Client: The target is a histidine kinase, with this sequence: MKEAEDKCQQELVALKKEFEEFVYIVSHDIKSPMRAISNITTWIEEDLGAVENQEVLANLSLLKNRVNRMENMMNGLLELSRVDRVELEFYEVNISKMMANSIALLEPNSNVEFTLNTTLINENCLTLGAKLQKVILSVLDNAVRFHDKENRKVGVEVVETESDYEIKVSDNGPGIPEQVASKIFSIFYTVNSKDVVDTTGAGLAISCKIMKLVGGKIKYSAGINNGSIFTLIWPKIIILKN

The starting design is a 74-residue minibinder: SRLIVLLREIIAELERIIRILETYGESEYTIMPKDLLQEIIDIIREIIVLLRQVIAELRALGGEGADRLFDRRR

How does it sit?

Consultant: Every structure and outcome here is a computed prediction, not a laboratory measurement. The binder's first two helices cover a largely hydrophobic, helical surface, helix 1 running along the target from Ile44 to Phe22 and helix 2 from Met74 to Val56. The loop between them meets target Leu15 and Phe19, while helix 3 reaches target Trp43 and Asp47.

Client: What happens when the binder gets p.Asp35Glu and p.Ile40Met, both in helix 2?

Consultant: This variant ranks higher than the start and becomes the running best. Residue 40 trades target Met70 for Met73 and keeps Met74, while residue 35 has no lasting contact in either form. Flexible methionine may suit this methionine-rich patch, though neither change is tested alone.

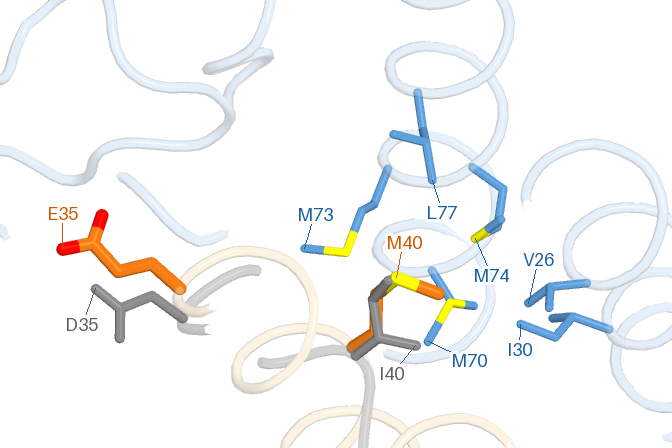
Changes p.Ile40Met and p.Asp35Glu with target Met70, Met73 and Met74, showing old side chains in gray, new ones in orange and target residues in blue. Dashes in these pictures mark polar contacts in a single prediction; the text counts only contacts that most of the models share.

Client: What about p.Ile17Met, p.Glu57Tyr, p.Leu58Tyr and p.Arg72Lys, spread over all three helices?

Consultant: They rank about level, so the running best stays. Met17 adds target Val26 and Asp29, Tyr57 removes a negative charge near target Glu55, and Tyr58 leans more fully on target Ile44. Lys72 only grazes target Asp47. The extra contact brings no evident benefit.

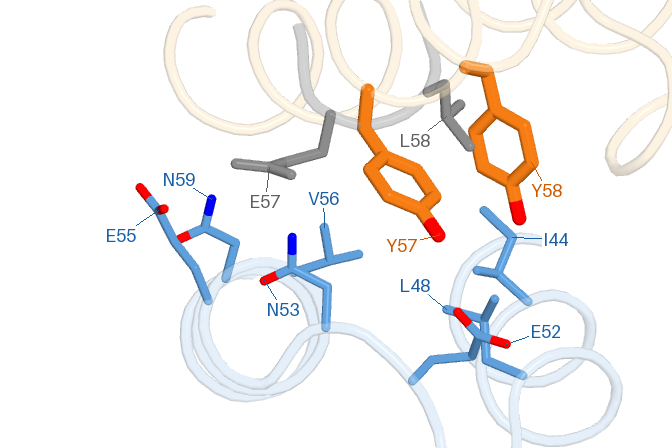
Changes p.Glu57Tyr and p.Leu58Tyr with target Ile44, Asn53, Glu55 and Val56.

Client: And p.Leu6Phe in helix 1 with p.Leu36Lys in helix 2?

Consultant: That variant is inferior by the score and is dropped. Phe6 rests on target Ile40, which leucine only brushes. Lys36 stays against target Phe188 and adds a hydrogen bond to its backbone, but binder Leu3 loses target Ile44. A charge in hydrophobic surroundings may cost more than the bond returns.

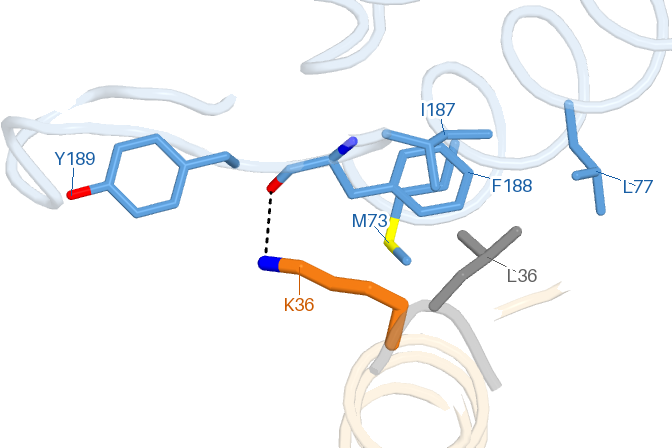
Change p.Leu36Lys with target Leu77, Ile187 and Phe188.

Client: How do p.Glu13Gln, p.Ile43Thr, p.Leu69Ile and p.Arg72His fare?

Consultant: About the same as the running best, so they are not kept. Gln13 loosens from target Pro33, and Thr43, in helix 2, gives up target Arg69 while retaining Met70 and Met73. In helix 3, Ile69 exchanges target Leu48 for Ile44, and residue 72 still has no steady partner.

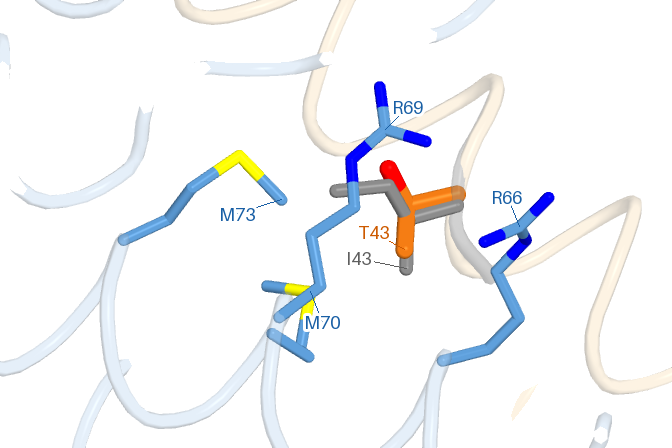
Change p.Ile43Thr with target Arg69, Met70 and Met73.

Client: What of p.Glu13Ile in helix 1 and p.Glu46Asp in helix 2?

Consultant: The ranking hardly moves, and the running best stands. Ile13 touches target Pro33 as glutamate does. The shorter Asp46 keeps the salt bridge to target Arg66 but no longer lies against it, a loss that seems tolerable.

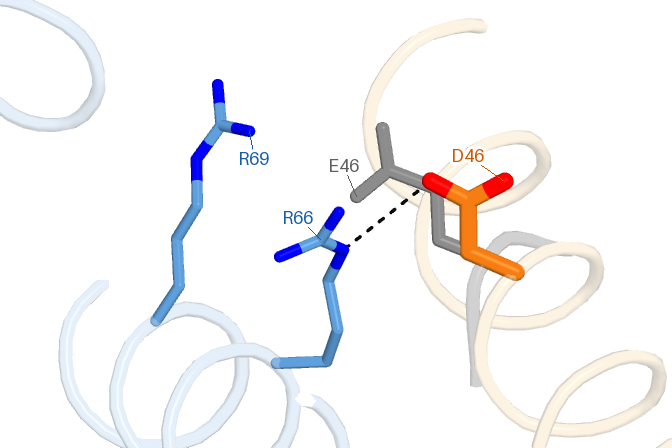
Change p.Glu46Asp with target Arg66 and Arg69.

Client: Suppose the loop takes p.Ile31Arg and helix 2 takes p.Glu57Ala?

Consultant: This ranks far lower and is discarded. Arg31 still meets target Phe19 but also lies against target Lys16, bringing positive charges together at a hydrophobic contact. Ala57 loses target Glu55 and nearly all contact with Val56. The arginine is a plausible cause, but both changes could contribute.

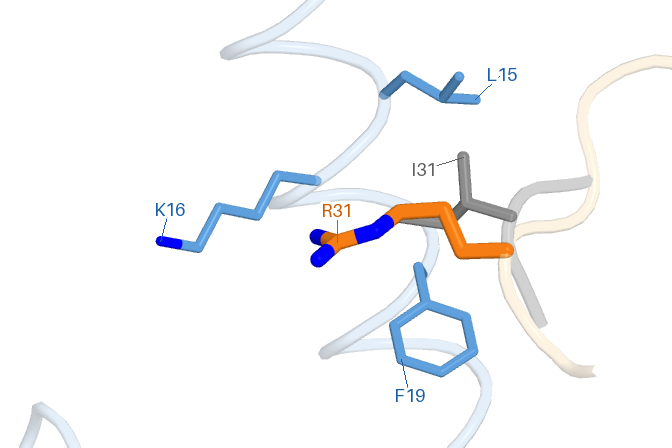
Change p.Ile31Arg with target Leu15, Lys16 and Phe19.

Client: What do p.Glu46Tyr and p.Leu50Asp do in helix 2?

Consultant: They are inferior by the score, so neither is kept. The salt bridge to target Arg66 passes from binder residue 46 to Asp50, while Tyr46 still lies along that arginine. Asp50 also puts a carboxylate against target Leu62 and Leu63, where shedding its water is probably costly.

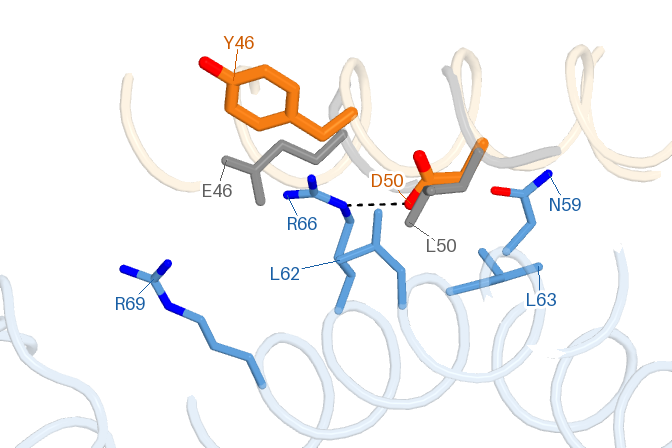
Changes p.Leu50Asp and p.Glu46Tyr with target Leu62, Leu63 and Arg66.

Client: And p.Glu13Tyr, p.Leu36Ile, p.Glu39Thr and p.Val54Ser together?

Consultant: The variant ranks lower and is set aside. Tyr13 gains a hydrogen bond to the backbone of target Asp29. Along helix 2, Ile36 shifts from target Phe188 to Ile187, Thr39 loses the salt bridge to target Arg69, and Ser54 leaves target Leu60 to hydrogen-bond with Asn59. The new bonds apparently fail to offset the losses.

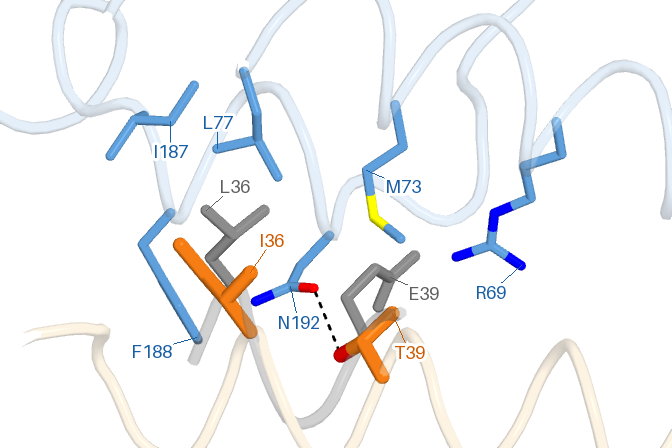
Changes p.Leu36Ile and p.Glu39Thr with target Arg69, Met73, Ile187 and Phe188.

Client: How about p.Glu39Pro in helix 2 and p.Arg73His in helix 3?

Consultant: This pair is superior by the score, and both enter the running best. Pro39 gives up target Met73 and the Arg69 salt bridge to rest on target Phe188. His73 keeps target Trp43 and adds a hydrogen bond to Asp47. Both new rings may suit their aromatic neighbours, but the credit cannot be divided.

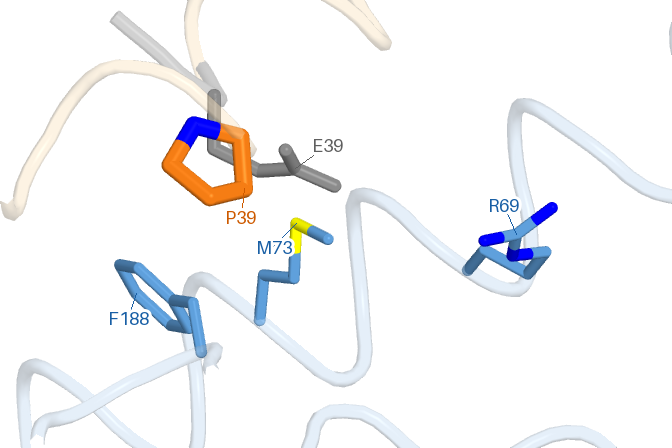
Change p.Glu39Pro with target Arg69, Met73 and Phe188.

Client: What comes of p.Leu21Ile, p.Met32Leu, p.Ile43Thr and p.Leu69Ile?

Consultant: They rank higher, and all four are carried forward. Ile21 retains target Phe22 and Val26, while the loop's Leu32 lets go of target Leu77. Thr43 now hydrogen-bonds to target Arg69, and Ile69 adds target Trp43 and Ile44. Those two changes also appear in an earlier level variant, so the gain may depend on their companions or the new background.

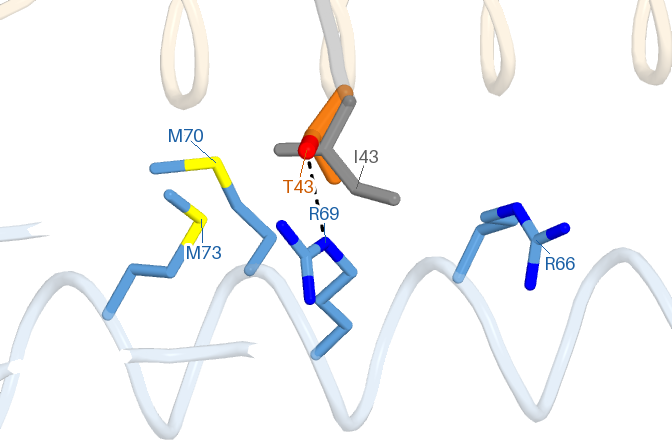
Change p.Ile43Thr with target Arg66, Arg69 and Met70.

Client: From there, what about p.Glu13Ile, p.Ile21Met, p.Thr43Asn and p.Glu46Ile?

Consultant: It is roughly a tie, leaving the running best in place. Ile13 removes a like charge near target Asp29, and Met21 keeps the same partners. Asn43 moves its hydrogen bonding from target Arg69 to Arg66, with which Ile46 can no longer form a salt bridge. Gains and losses may cancel.

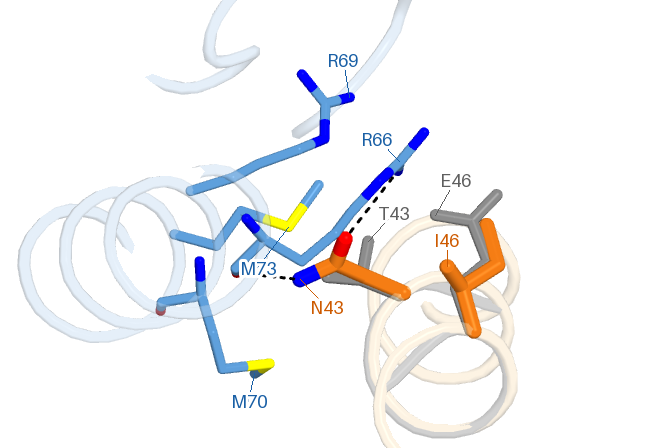
Changes p.Thr43Asn and p.Glu46Ile with target Arg66 and Arg69.

Client: And p.Ile31Leu with p.Leu36Val?

Consultant: These are comparable by the score and are not adopted. Leu31 covers target Leu15 and Phe19 just as isoleucine does, preserving the loop's hydrophobic character. Residue 36 only skims the target loop from Ser186 to Phe188 either way.

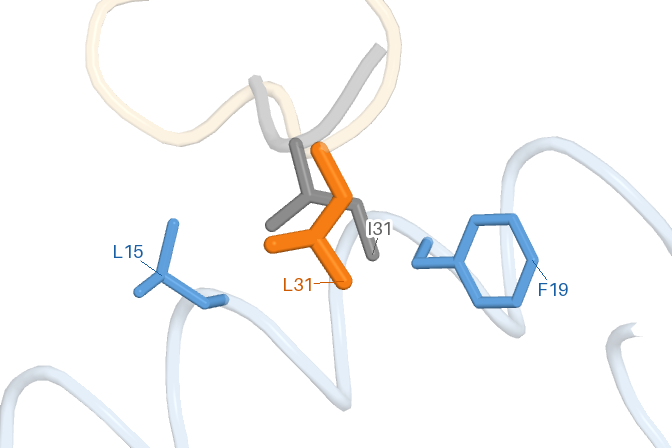
Change p.Ile31Leu with target Leu15 and Phe19.

Client: What about p.Leu36Ser and p.Leu61Lys, near opposite ends of helix 2?

Consultant: The rank is essentially unchanged, and the running best remains. Ser36 is as marginal to the target loop as leucine, suggesting that this position now matters little. Lys61 gains a hydrogen bond to target Asn53, while binder Tyr29 and Leu58 lose their contacts with target Leu15 and Ile44.

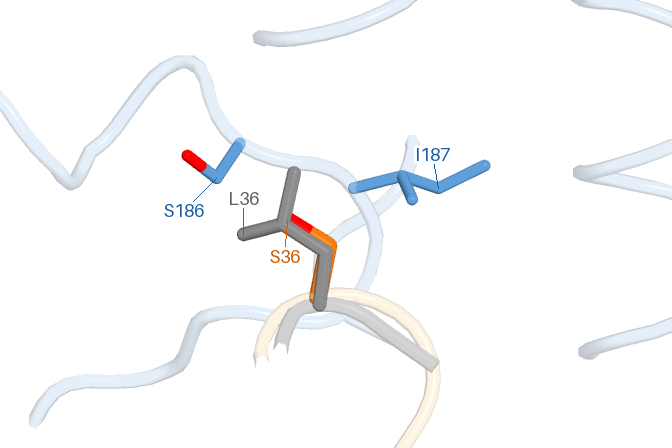
Change p.Leu36Ser with target Ser186 and Ile187.

Client: How does a variant with p.Ile17Phe, p.Tyr24Glu, p.Ile31Ser and p.Arg72Lys compare?

Consultant: It ranks lower and is dropped. In helix 1, Phe17 adds target Pro33, but Glu24 loses target Glu18 and Phe19, keeping only Phe22. Ser31 releases target Leu15 and Phe19, while Lys72 preserves the salt bridge to target Asp47. Uncovering the hydrophobic patch around target Phe19 is a likely cost.

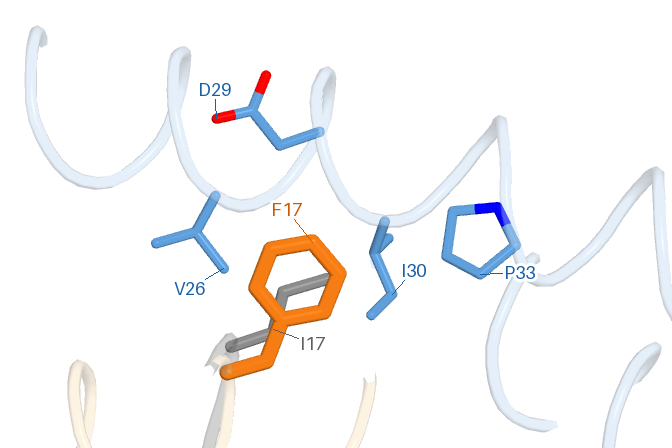
Change p.Ile17Phe with target Asp29, Ile30 and Pro33.

Client: And p.Ile10Leu in helix 1 with p.Leu51Glu in helix 2?

Consultant: They come out about even and are not kept. Leu10 swaps target Ile37 for Pro33, and Glu51 holds target Ile37 but loses Leu63. A charge here might be expected to hurt. New contacts elsewhere, such as binder Val54 on target Leu60, may compensate, but the explanation is uncertain.

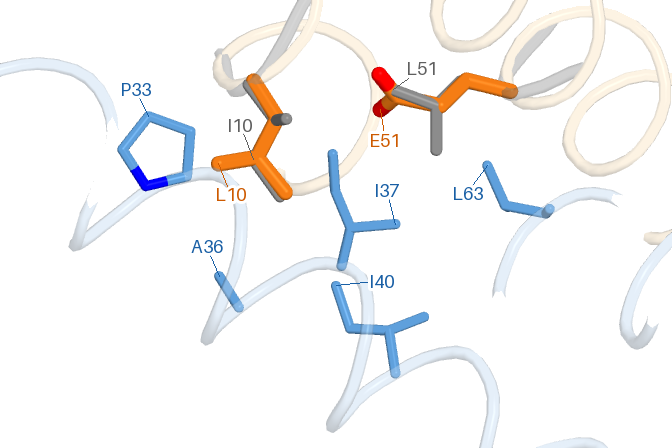
Changes p.Ile10Leu and p.Leu51Glu with target Pro33, Ala36, Ile37 and Leu63.

Client: What follows from p.Tyr24Phe, p.Ile31Asp, p.Glu46Val and p.Gln53Met?

Consultant: The result is inferior by the score, so the running best stays. Phe24 loses target Phe19, and Asp31 loses both target Leu15 and Phe19. Val46 forfeits the salt bridge to target Arg66, while residue 53 still just grazes target Asn59. A polar residue 31 again accompanies a decline, though never in isolation.

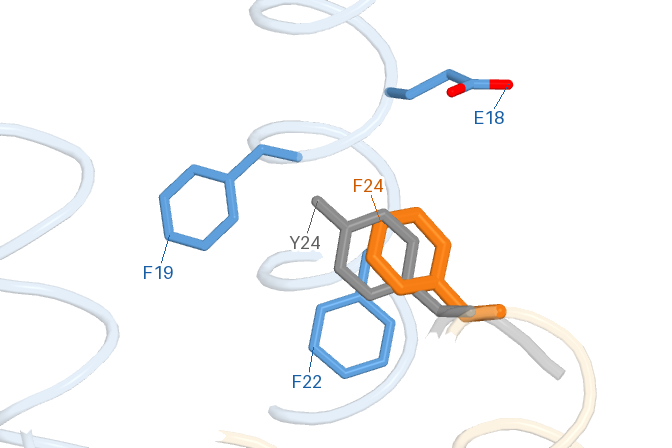
Change p.Tyr24Phe with target Glu18, Phe19 and Phe22.

Client: How about p.Leu50Ala and p.Glu57Phe in helix 2?

Consultant: They rank alongside the running best without replacing it. Ala50 loses target Leu62, keeps Leu63 and makes a backbone hydrogen bond with target Asn59. Phe57 adds target Leu48 to Val56. Position 50 seems to tolerate a small nonpolar residue, at least with this partner.

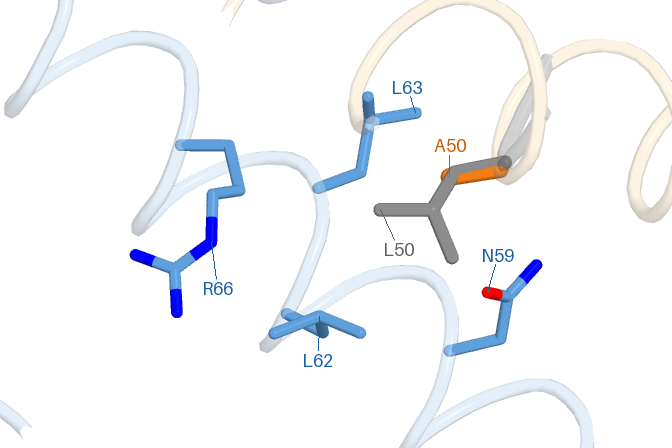
Change p.Leu50Ala with target Asn59, Leu62 and Leu63.

Client: And p.Ile10Tyr with p.Met40Val?

Consultant: That variant ranks lower and is not kept. Tyr10 trades target Ile37 for Pro33, and Val40 keeps its partners while adding target Met74. Elsewhere, binder Leu3 and Ile47 lose target Trp43 and Leu63, respectively. Tyrosine may be too bulky, or valine a poorer fit than methionine; the contacts do not settle it.

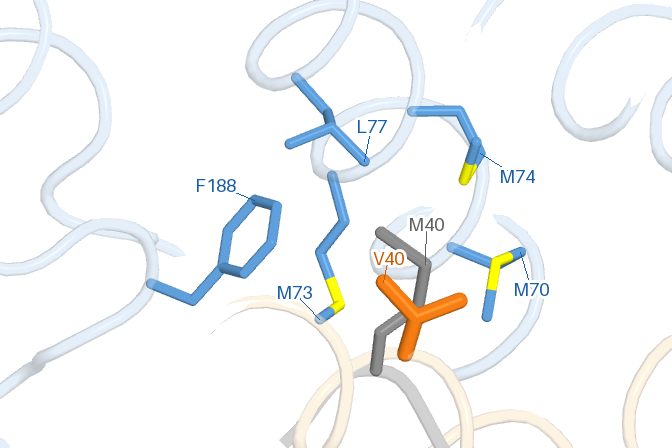
Change p.Met40Val with target Met70, Met73, Met74 and Phe188.

Client: Which design is best overall?

Consultant: The one carrying p.Leu21Ile, p.Met32Leu, p.Asp35Glu, p.Glu39Pro, p.Ile40Met, p.Ile43Thr, p.Leu69Ile and p.Arg73His. It ranks far higher than the start, and its interface is predicted with confidence.

Its sequence is: SRLIVLLREIIAELERIIRIIETYGESEYTILPKELLQPMIDTIREIIVLLRQVIAELRALGGEGADRIFDRHR

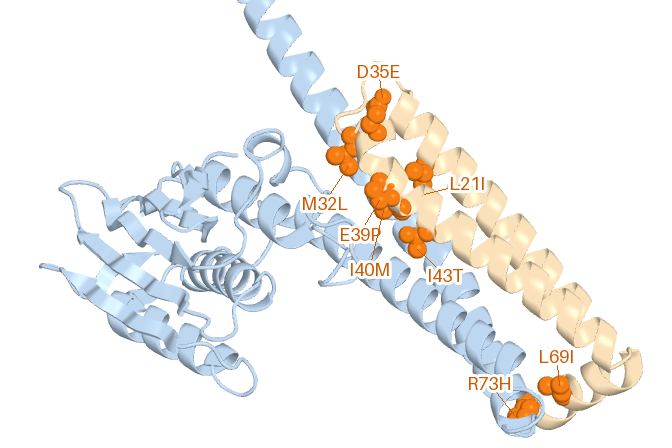
The whole final complex, with the target in pale blue, the binder in pale orange and side chains that differ from the start as orange spheres.

Client: So what does this target want from a binder?

Consultant: The predictions favor a long hydrophobic face. Aliphatic residues at binder positions 3, 7, 10, 14, 17 and 21 follow the target from Trp43 to Phe22, while positions 44, 47 and 50 cover target Met70, Leu63 and Leu62. The most consistent pattern concerns target Leu15 and Phe19: isoleucine or leucine suits binder position 31, with Tyr24 alongside, whereas variants with arginine, serine or aspartate at 31 all rank lower.

They also favor binder Met40 among the target methionines, Pro39 against target Phe188, Thr43 hydrogen-bonded to target Arg69, and Ile69 and His73 around target Trp43 and Asp47, although each arrives with other changes. Binder positions 13 and 46 look more permissive, as does 36 for valine or serine.

They lean against lysine at binder position 36, aspartate at 50, and tyrosine at 10 combined with valine at 40. An added hydrogen bond is no assurance of stronger predicted binding, so the favored approach is to keep the hydrophobic patches covered and place polar contacts along their edges.